A binder that settles against an exposed β-sheet has two chemical jobs: it must cover greasy side chains, and it must give the polar groups among them partners as good as the water they lose. The sheet here belongs to small ribosomal subunit protein bS6 from Bacillota, and the binder is a nanobody. Every structure and effect below comes from comparing computed models, and none is measured.

The target sequence: MALKANYETVMVFSMKQGEDGIQALIEKFKALIEKHATLQSVDEWGKRKLAYLINKESEGYYVLMNFESEAEFPAELDRIYKITDGVIRSLIIRKPEGSEIPVQKEEEPKADQAAEAPAEAPAEEAAEAPAE

The starting nanobody: EVQLVESGGGVVQPGGSLRLSCAASGSQKTNFDLAWYRQAPGKQRELVALILAERMWTSADSVKGRFTISRVNAKDTVYLQMNSLRPEDTALYYCYMKNAHPIIHPGYWGQGTLVTVSS

Modelled complex:
Amino acid sequence: MALKANYETVMVFSMKQGEDGIQALIEKFKALIEKHATLQSVDEWGKRKLAYLINKESEGYYVLMNFESEAEFPAELDRIYKITDGVIRSLIIRKPEGSEIPVQKEEEPKADQAAEAPAEAPAEEAAEAPAE
Amino acid sequence: EVQLVESGGGVVQPGGSLRLSCAASGSQKTNFDLAWYRQAPGKQRELVALILAERMWTSADSVKGRFTISRVNAKDTVYLQMNSLRPEDTALYYCYMKNAHPIIHPGYWGQGTLVTVSS
Repeated sequence: MALKANYETVMVFSMKQGEDGIQALIEKFKALIEKHATLQSVDEWGKRKLAYLINKESEGYYVLMNFESEAEFPAELDRIYKITDGVIRSLIIRKPEGSEIPVQKEEEPKADQAAEAPAEAPAEEAAEAPAE
Repeated sequence: EVQLVESGGGVVQPGGSLRLSCAASGSQKTNFDLAWYRQAPGKQRELVALILAERMWTSADSVKGRFTISRVNAKDTVYLQMNSLRPEDTALYYCYMKNAHPIIHPGYWGQGTLVTVSS
């Protein structure tokens, strides 16, 4: 039972938690993932408008974390999301095999410029709702 | 069983636009979480844009203001509108769809469509 997969989880926190509450939630899930899996990254995409109200809120705070784990952990993570005050939406995506980069040293310096990983998307959106 | 087919990739010059589409077949889907990922040569697959529960869309900072994810009502089709394309956007683009159900179903991935931005 040592099969592991790579996951990306998206969590959307309630703005009613406040700045300190959101940081506490981030630390809670970082620690949970570190305890049961291998945390690979944490990306705070930050405050974004919601297309409709959730619990009478018009905004949510988006955080993305990547981790590697055995298959049992994502189910536990999902369960904890659903019982934790302040988590208004969540998603756990299992990435398929081959989504990691095979690292071969010969080509790296010539063609590949290090691009900043995406960290956030702003929500100035009002311009275009995703419904077409 | 759901199958996803991406289309709309191609070669464009910097500053150009493309519209990717992702068609789902096999069953009716109205409550999916939807995403576009991309994987550039030498990089890990990364999330570009996301719709949660059909309506809560957002996108990564690297494509902010340039890419928009959308879904056509009553259809199982997701779009990614890509404007002001840059060479750094060159990648294989994948569609992902998952029922808003527990994690026990891993969701669906397409095979990818290639976008090349070069002069």

Numbering runs sequentially along each chain and follows no antibody scheme. The nanobody starts with its framework and its three binding loops, CDR1 to CDR3, laid against the sheet and neighbouring loops. Each round alters the running best, initially this starting design. Target residues are labelled as such, and all others are the binder's.

The first round puts proline in place of Asp33, asparagine in place of Leu52, tyrosine in place of Ser59 and arginine in place of Lys98. Asp33 in CDR1 touches target Leu91, as does Leu52 in CDR2, which also meets target Arg89. Ser59 hydrogen-bonds through its backbone to target Arg48, and Lys98 in CDR3 bonds to the backbone of target Ile92. The variant's predicted grip loosens greatly, and it is dropped. No reliable binding arrangement emerges, so the cause could lie with any of the four.

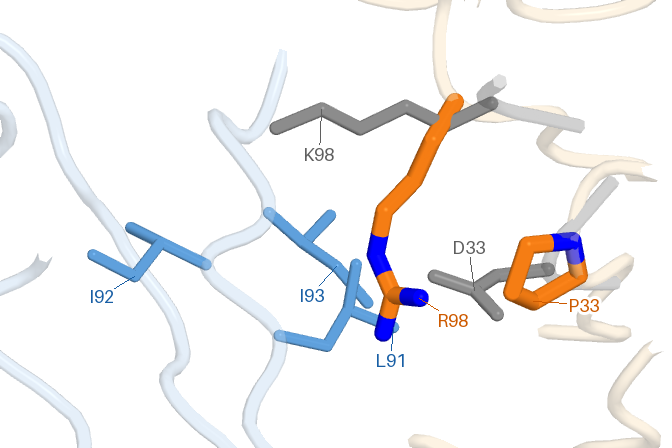
Arginine in place of Lys98 and proline in place of Asp33 near target Leu91, Ile92 and Ile93, with old side chains gray, new ones orange and target residues blue. Here and below, any dashes link polar atoms that lie close in one sampled model; the text counts only contacts that most of the models share.

Round two tries threonine in place of Ser59, the CDR2 residue whose backbone holds target Arg48. With this change, the running best is predicted to be outperformed, so Thr59 is carried forward. The same backbone bond persists, and the contacts do not explain the gain. Threonine favors extended backbones and may steady this stretch.

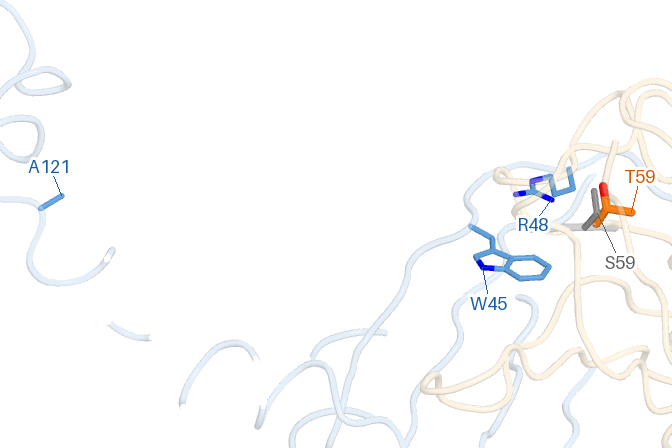
Threonine in place of Ser59, beside target Trp45 and Arg48.

Round three puts phenylalanine in place of Tyr96, which rests on target Ile93 at the base of CDR3. This leaves predicted affinity about unchanged, and tyrosine stays. The ring still covers target Ile93, while the binder shifts, pairing Asp33 with target Arg89 and bringing Ile104 against target Pro74. The hydroxyl appears dispensable.

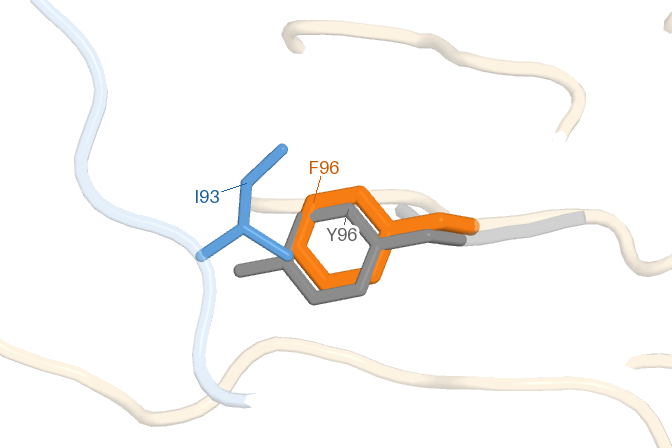
Phenylalanine in place of Tyr96, beside target Ile93.

Round four combines tyrosine in place of Arg55, threonine in place of Ile103, valine in place of Ile104 and isoleucine in place of Pro106. Arg55 lies against target Tyr52. In CDR3, Ile103 touches target Asp78, Ile104 has no lasting partner and Pro106 grazes target Arg94. The modelled interaction is essentially undisturbed, and the changes are not kept. In a shifted pose, Tyr55 meets target Tyr52 and Ile54 and forms a backbone bond with target Ala51, but the three new CDR3 residues hold nothing steadily and Met56 trades target Ile54 for Ile88. Gains and losses may cancel.

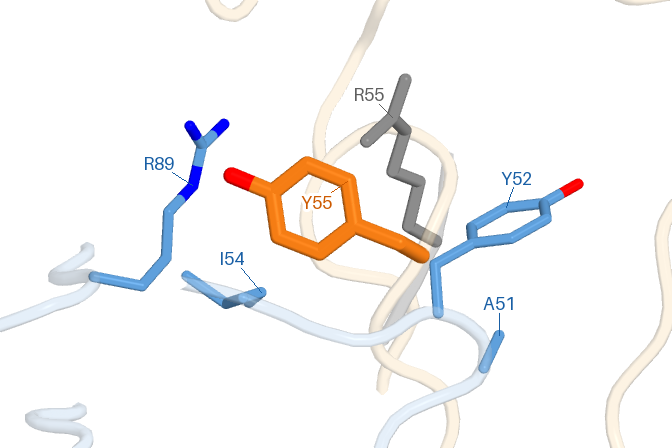
Tyrosine in place of Arg55, with target Ala51, Tyr52, Ile54 and Arg89.

Round five brings methionine in place of Leu50, asparagine in place of both Ala53 and Lys98, and methionine in place of Ile104. Leu50 in CDR2 covers target Val10, Ala53 brushes target Arg89, Lys98 now leans on target Leu91, and Ile104 is free. The predicted grip loosens, and the running best stands. Yet as the binder shifts, Met50 adds target Trp45 and Tyr62, Asn53 and Asp33 engage target Arg89, and Asn98 retains target Leu91. Extra contacts need not mean a better fit, and these leave the loss unexplained.

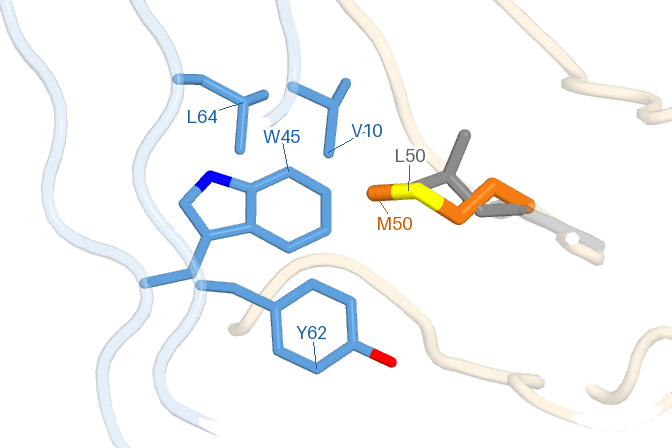
Methionine in place of Leu50, among target Val10, Trp45, Tyr62 and Leu64.

Round six puts glycine in place of Ala35, a CDR1 residue with no regular target contact. The running best is predicted to remain by far the better binder. Gly35 makes no steady contact either, but the pose moves. Losing the methyl group plausibly leaves a cavity or loosens the strand that supports the binding face.

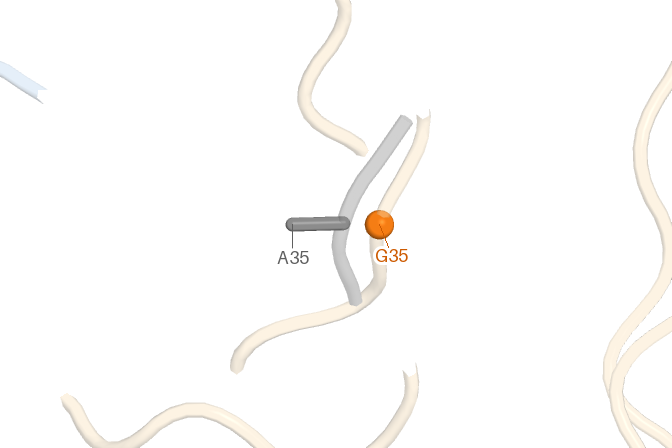
Glycine in place of Ala35, with no target residue near enough to draw.

Round seven introduces glycine in place of Arg55, isoleucine in place of Thr58, serine in place of Thr59 and leucine in place of Lys98. Arg55 touches target Tyr52 and Lys98 target Leu91, while both threonines hydrogen-bond to target Arg48, with Thr58 also lying against target Trp45 and Tyr62. Predicted affinity falls steeply, and the set is discarded. Ile58 keeps its neighbours but has no hydroxyl to offer, Ser59 loses the backbone bond, and Gly55 only skims the target. Leu98 adds target Ile93, which Trp109 loses, and Asp33 and Glu54 form salt bridges to target Arg89. Losing both bonds to target Arg48 is a reasonable suspect, though it is not isolated.

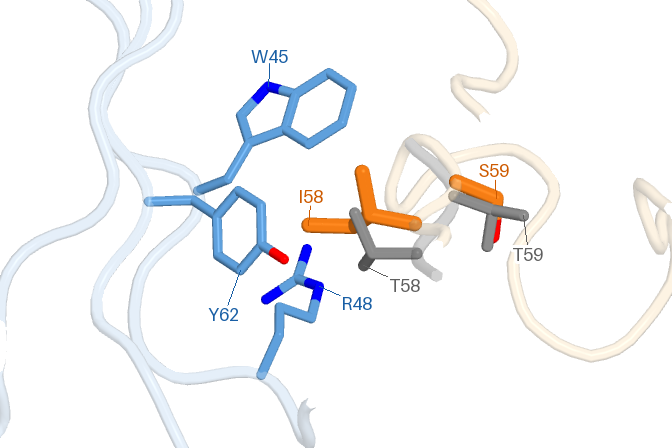
Isoleucine in place of Thr58 and serine in place of Thr59, with target Trp45, Arg48 and Tyr62.

Round eight tests valine in place of Asp33, next to target Leu91. The modelled interaction is badly undermined, so aspartate stays. Valine still touches that leucine, but the binder shifts. A greasy neighbour evidently does not guarantee that a greasy residue will suit. Aspartate's shape may matter, or its charge, which reaches target Arg89 in some poses.

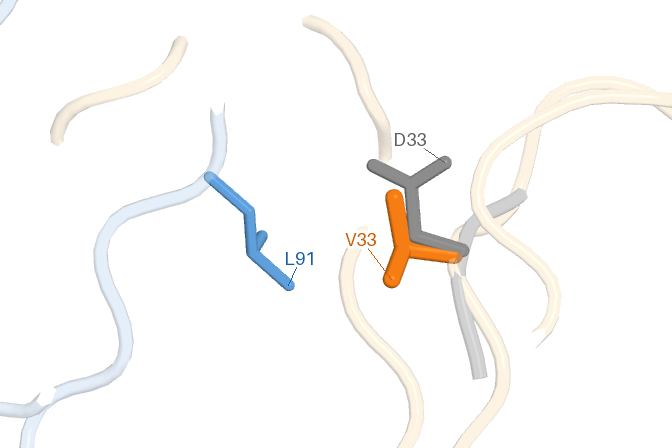
Valine in place of Asp33, beside target Leu91.

Round nine uses isoleucine in place of Asp33, serine in place of Leu52, and tyrosine in place of both Met56 and Ile104. The first two old residues touch target Leu91, Met56 spans target Val12, Ile54 and Arg89, and Ile104 lacks a partner. The predicted grip loosens drastically, and nothing is kept. The model cannot place this variant with confidence. Isoleucine at 33 may repeat valine's problem, but three other changes accompany it.

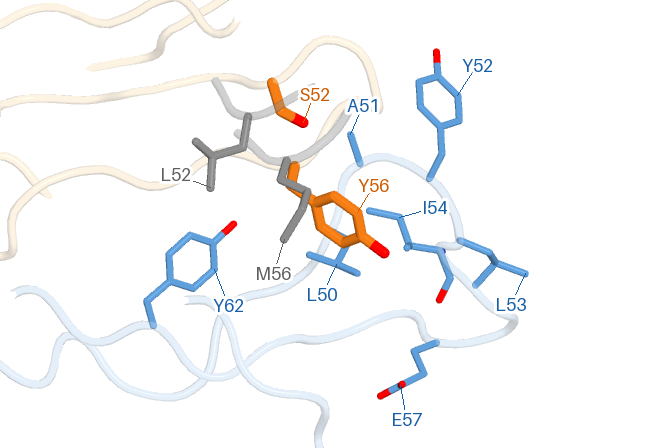
Tyrosine in place of Met56 and serine in place of Leu52, near target Leu50, Tyr52, Ile54 and Tyr62.

Round ten pairs glutamate in place of Asp33, by target Leu91, with tryptophan in place of the unengaged Ile104. The running best is expected to bind far better and is retained. Again the docking is uncertain. Glutamate preserves the charge, so either its extra length or the bulky tryptophan may be responsible.

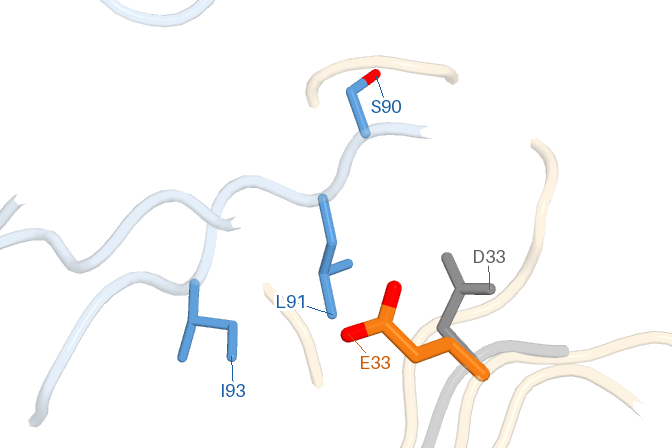
Glutamate in place of Asp33, near target Ser90, Leu91 and Ile93.

Round eleven has glutamate in place of Asp33, methionine in place of Leu50, valine in place of Thr59 and isoleucine in place of Tyr96. The old residues contact target Leu91, Val10, Arg48 and Ile93, respectively. Computed affinity drops sharply, and the variant is set aside without a trustworthy pose to inspect. Glutamate at 33 recurs here, which casts suspicion on it without proving the case.

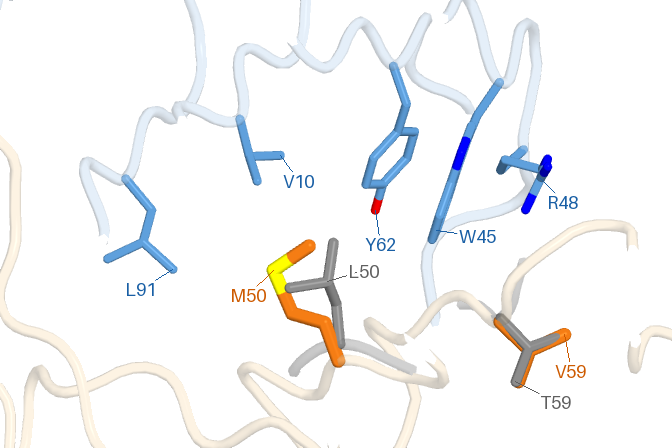
Methionine in place of Leu50 and valine in place of Thr59, with target Val10, Trp45, Arg48 and Tyr62.

Round twelve puts lysine in place of Trp57, which grazes target Ala51, and arginine in place of Tyr96, which covers target Ile93. The predicted interaction is severely undermined, and both are rejected. No dependable complex forms in the model. Pressing a charge against isoleucine would be costly, although losing the tryptophan could also matter.

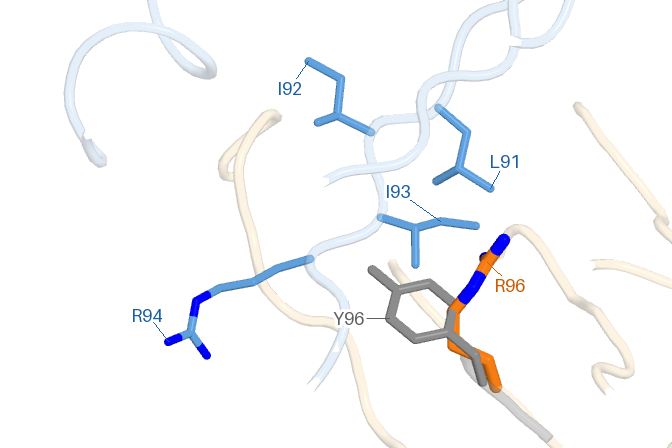
Arginine in place of Tyr96, near target Leu91, Ile92, Ile93 and Arg94.

Round thirteen tries isoleucine in place of Leu52, which sits against target Leu91. The predicted grip loosens, and leucine remains. The binder moves, and Ile52 touches target Arg89 instead. Because the two side chains are isomers, shape is the likely issue: isoleucine branches closer to the backbone.

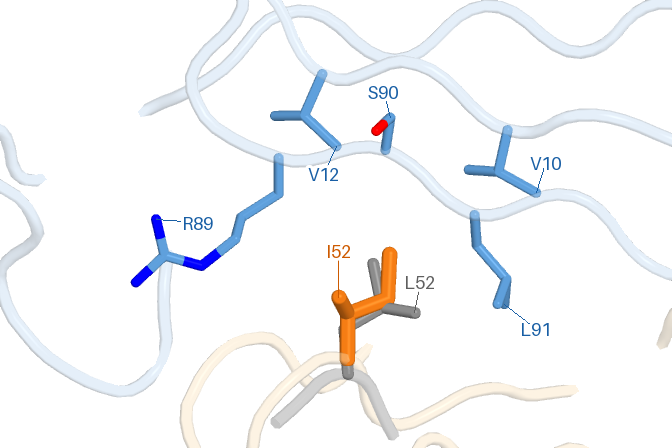
Isoleucine in place of Leu52, with target Val10, Val12, Arg89 and Leu91.

Round fourteen puts phenylalanine in place of Leu52, by target Leu91, and arginine in place of Ile103, by target Asp78. The variant is predicted to outperform the running best, and both changes are adopted. Phe52 reaches target Val12 and Arg89, Glu54 gains a salt bridge to that arginine, and Arg55 slips off target Tyr52. Arg103 finds no stable partner. A flat ring suits both a valine and an arginine's planar tip, making phenylalanine the likelier contributor, though it is never tested alone.

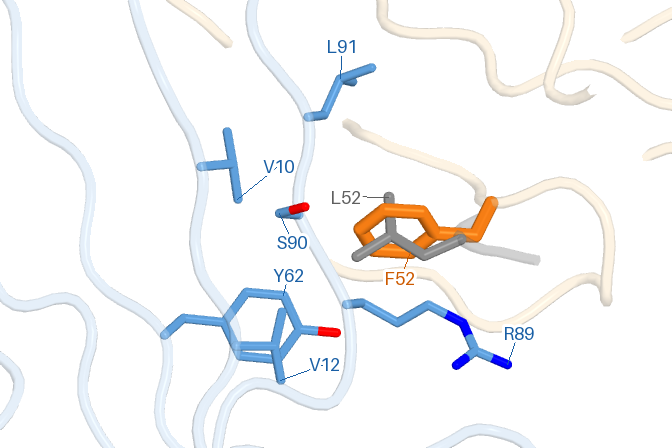
Phenylalanine in place of Leu52, with target Val10, Val12, Arg89 and Leu91.

Round fifteen combines isoleucine in place of Leu50, valine in place of Phe52, serine in place of Arg55 and leucine in place of Tyr96. Leu50 covers target Val10, Phe52 target Val12 and Arg89, and Tyr96 target Ile93, while Arg55 skims target Ala51 and Tyr52. Predicted affinity decreases greatly, so the running best holds. The model finds no convincing placement. Removing two rings at once may leave the sheet poorly covered.

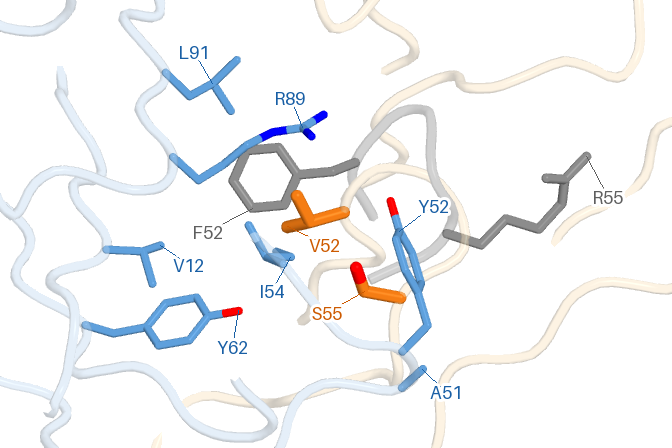
Valine in place of Phe52 and serine in place of Arg55, near target Val12, Ala51, Tyr52 and Arg89.

Round sixteen introduces valine in place of Phe32, aspartate in place of Glu54, glycine in place of Arg55 and glutamine in place of Met56. Phe32 has no steady contact, Glu54 pairs with target Arg89, Arg55 brushes target Ala51 and Tyr52, and Met56 lies against target Leu50, Ile54 and Arg89. The modelled interaction is reinforced, and all four are carried forward. In a shifted pose, Asp54 keeps the salt bridge and hydrogen-bonds to target Tyr52 through both side chain and backbone. Gln56 nestles along target Leu50, Ala51, Tyr52 and Ile54, bonding to the backbone of the middle two. Gln44 and Pro106 also settle against target Glu100 and Arg94, while Val32 and Gly55 touch little or nothing. The polar network probably helps, perhaps with glycine easing the turn, but the credit cannot be divided.

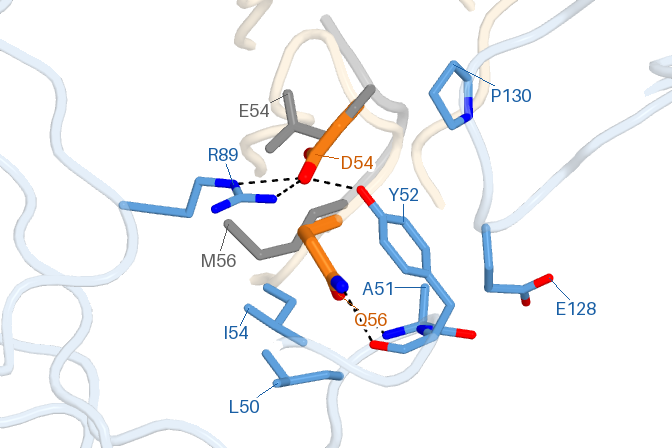
Glutamine in place of Met56 and aspartate in place of Glu54, with target Leu50, Ala51, Tyr52, Ile54 and Arg89.

Round seventeen places serine in place of both Ala53 and Gln56, proline in place of Trp57 and lysine in place of His105. Gln56 bonds to the backbone of target Ala51 and Tyr52, Trp57 grazes target Ala51 and Tyr62, and the other two have no lasting partners. The predicted grip loosens, and the variant is dropped. Ser56 retains only target Leu50 and the bond to target Ala51, and Pro57 just brushes target Lys49. As the pose shifts, Asp54 loses its bonds to target Tyr52 and Pro106 leaves target Arg94. Serine may be too short to span the target loop, and proline may distort CDR2.

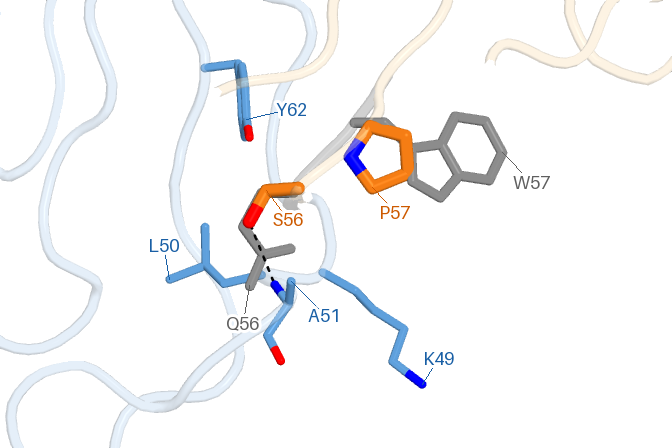
Serine in place of Gln56 and proline in place of Trp57, near target Lys49, Leu50, Ala51 and Tyr62.

Round eighteen tries isoleucine in place of Asp54, which bonds to target Tyr52 and Arg89, and serine in place of Gly55, which skims target Ala51 and Tyr52. The running best is predicted to stay the better binder. Ile54 touches the same two residues without hydrogen bonds or a salt bridge. Gln56 leaves target Tyr52 and Ile54 to bond with target Lys49 and Tyr62, and Lys98 bonds to the backbone of target Ile92. These new bonds apparently do not repay the lost network, although serine could also strain the turn.

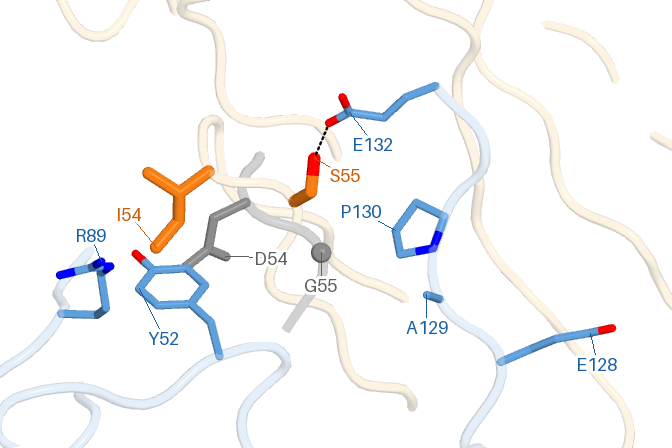
Isoleucine in place of Asp54 and serine in place of Gly55, near target Tyr52 and Arg89.

The best design overall is the one from round sixteen, predicted to bind far better than the start and with a confidently modelled interface. Its changes are Val32, Phe52, Asp54, Gly55, Gln56, Thr59 and Arg103.

Its sequence: EVQLVESGGGVVQPGGSLRLSCAASGSQKTNVDLAWYRQAPGKQRELVALIFADGQWTTADSVKGRFTISRVNAKDTVYLQMNSLRPEDTALYYCYMKNAHPRIHPGYWGQGTLVTVSS

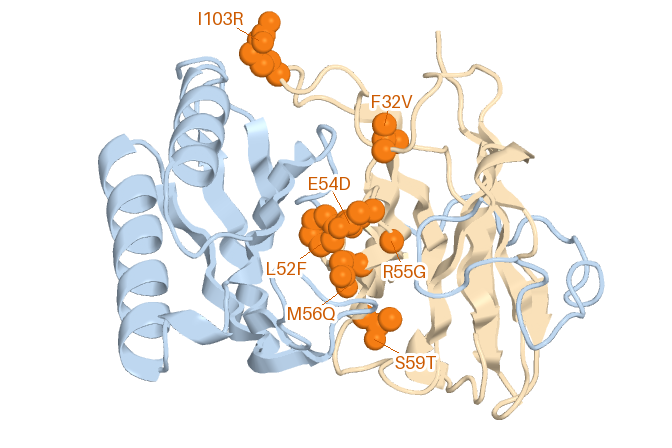
The final complex, with the target pale blue, the binder pale orange and side chains that differ from the start as orange spheres.

For this target, the predictions favor nonpolar cover over the sheet: Leu50 on target Val10 and Leu91, phenylalanine at 52 on target Val12 and Arg89, and an aromatic ring at 96 on target Ile93. The framework, never varied, adds Leu47 on target Trp45 and Leu64, Trp109 on target Ile93 and Pro96, and hydrogen bonds from Tyr37 to target Glu8 and from Gln39 and Arg45 to target Ser99.

Around that core, the predictions favor polar partners of the proper reach: aspartate at 54 for target Tyr52 and Arg89, glutamine at 56 for the backbone of target Ala51 and Tyr52, and threonines at 58 and 59, with Asp61, for target Arg48. They argue against glycine at 35, valine at 33 and isoleucine at 52, each tested alone. With less certainty, since these changes come in groups, they also discourage other replacements of Asp33, small residues at 52, loss of the ring at 96 and greasy substitutes for the hydrogen-bonding residues of CDR2.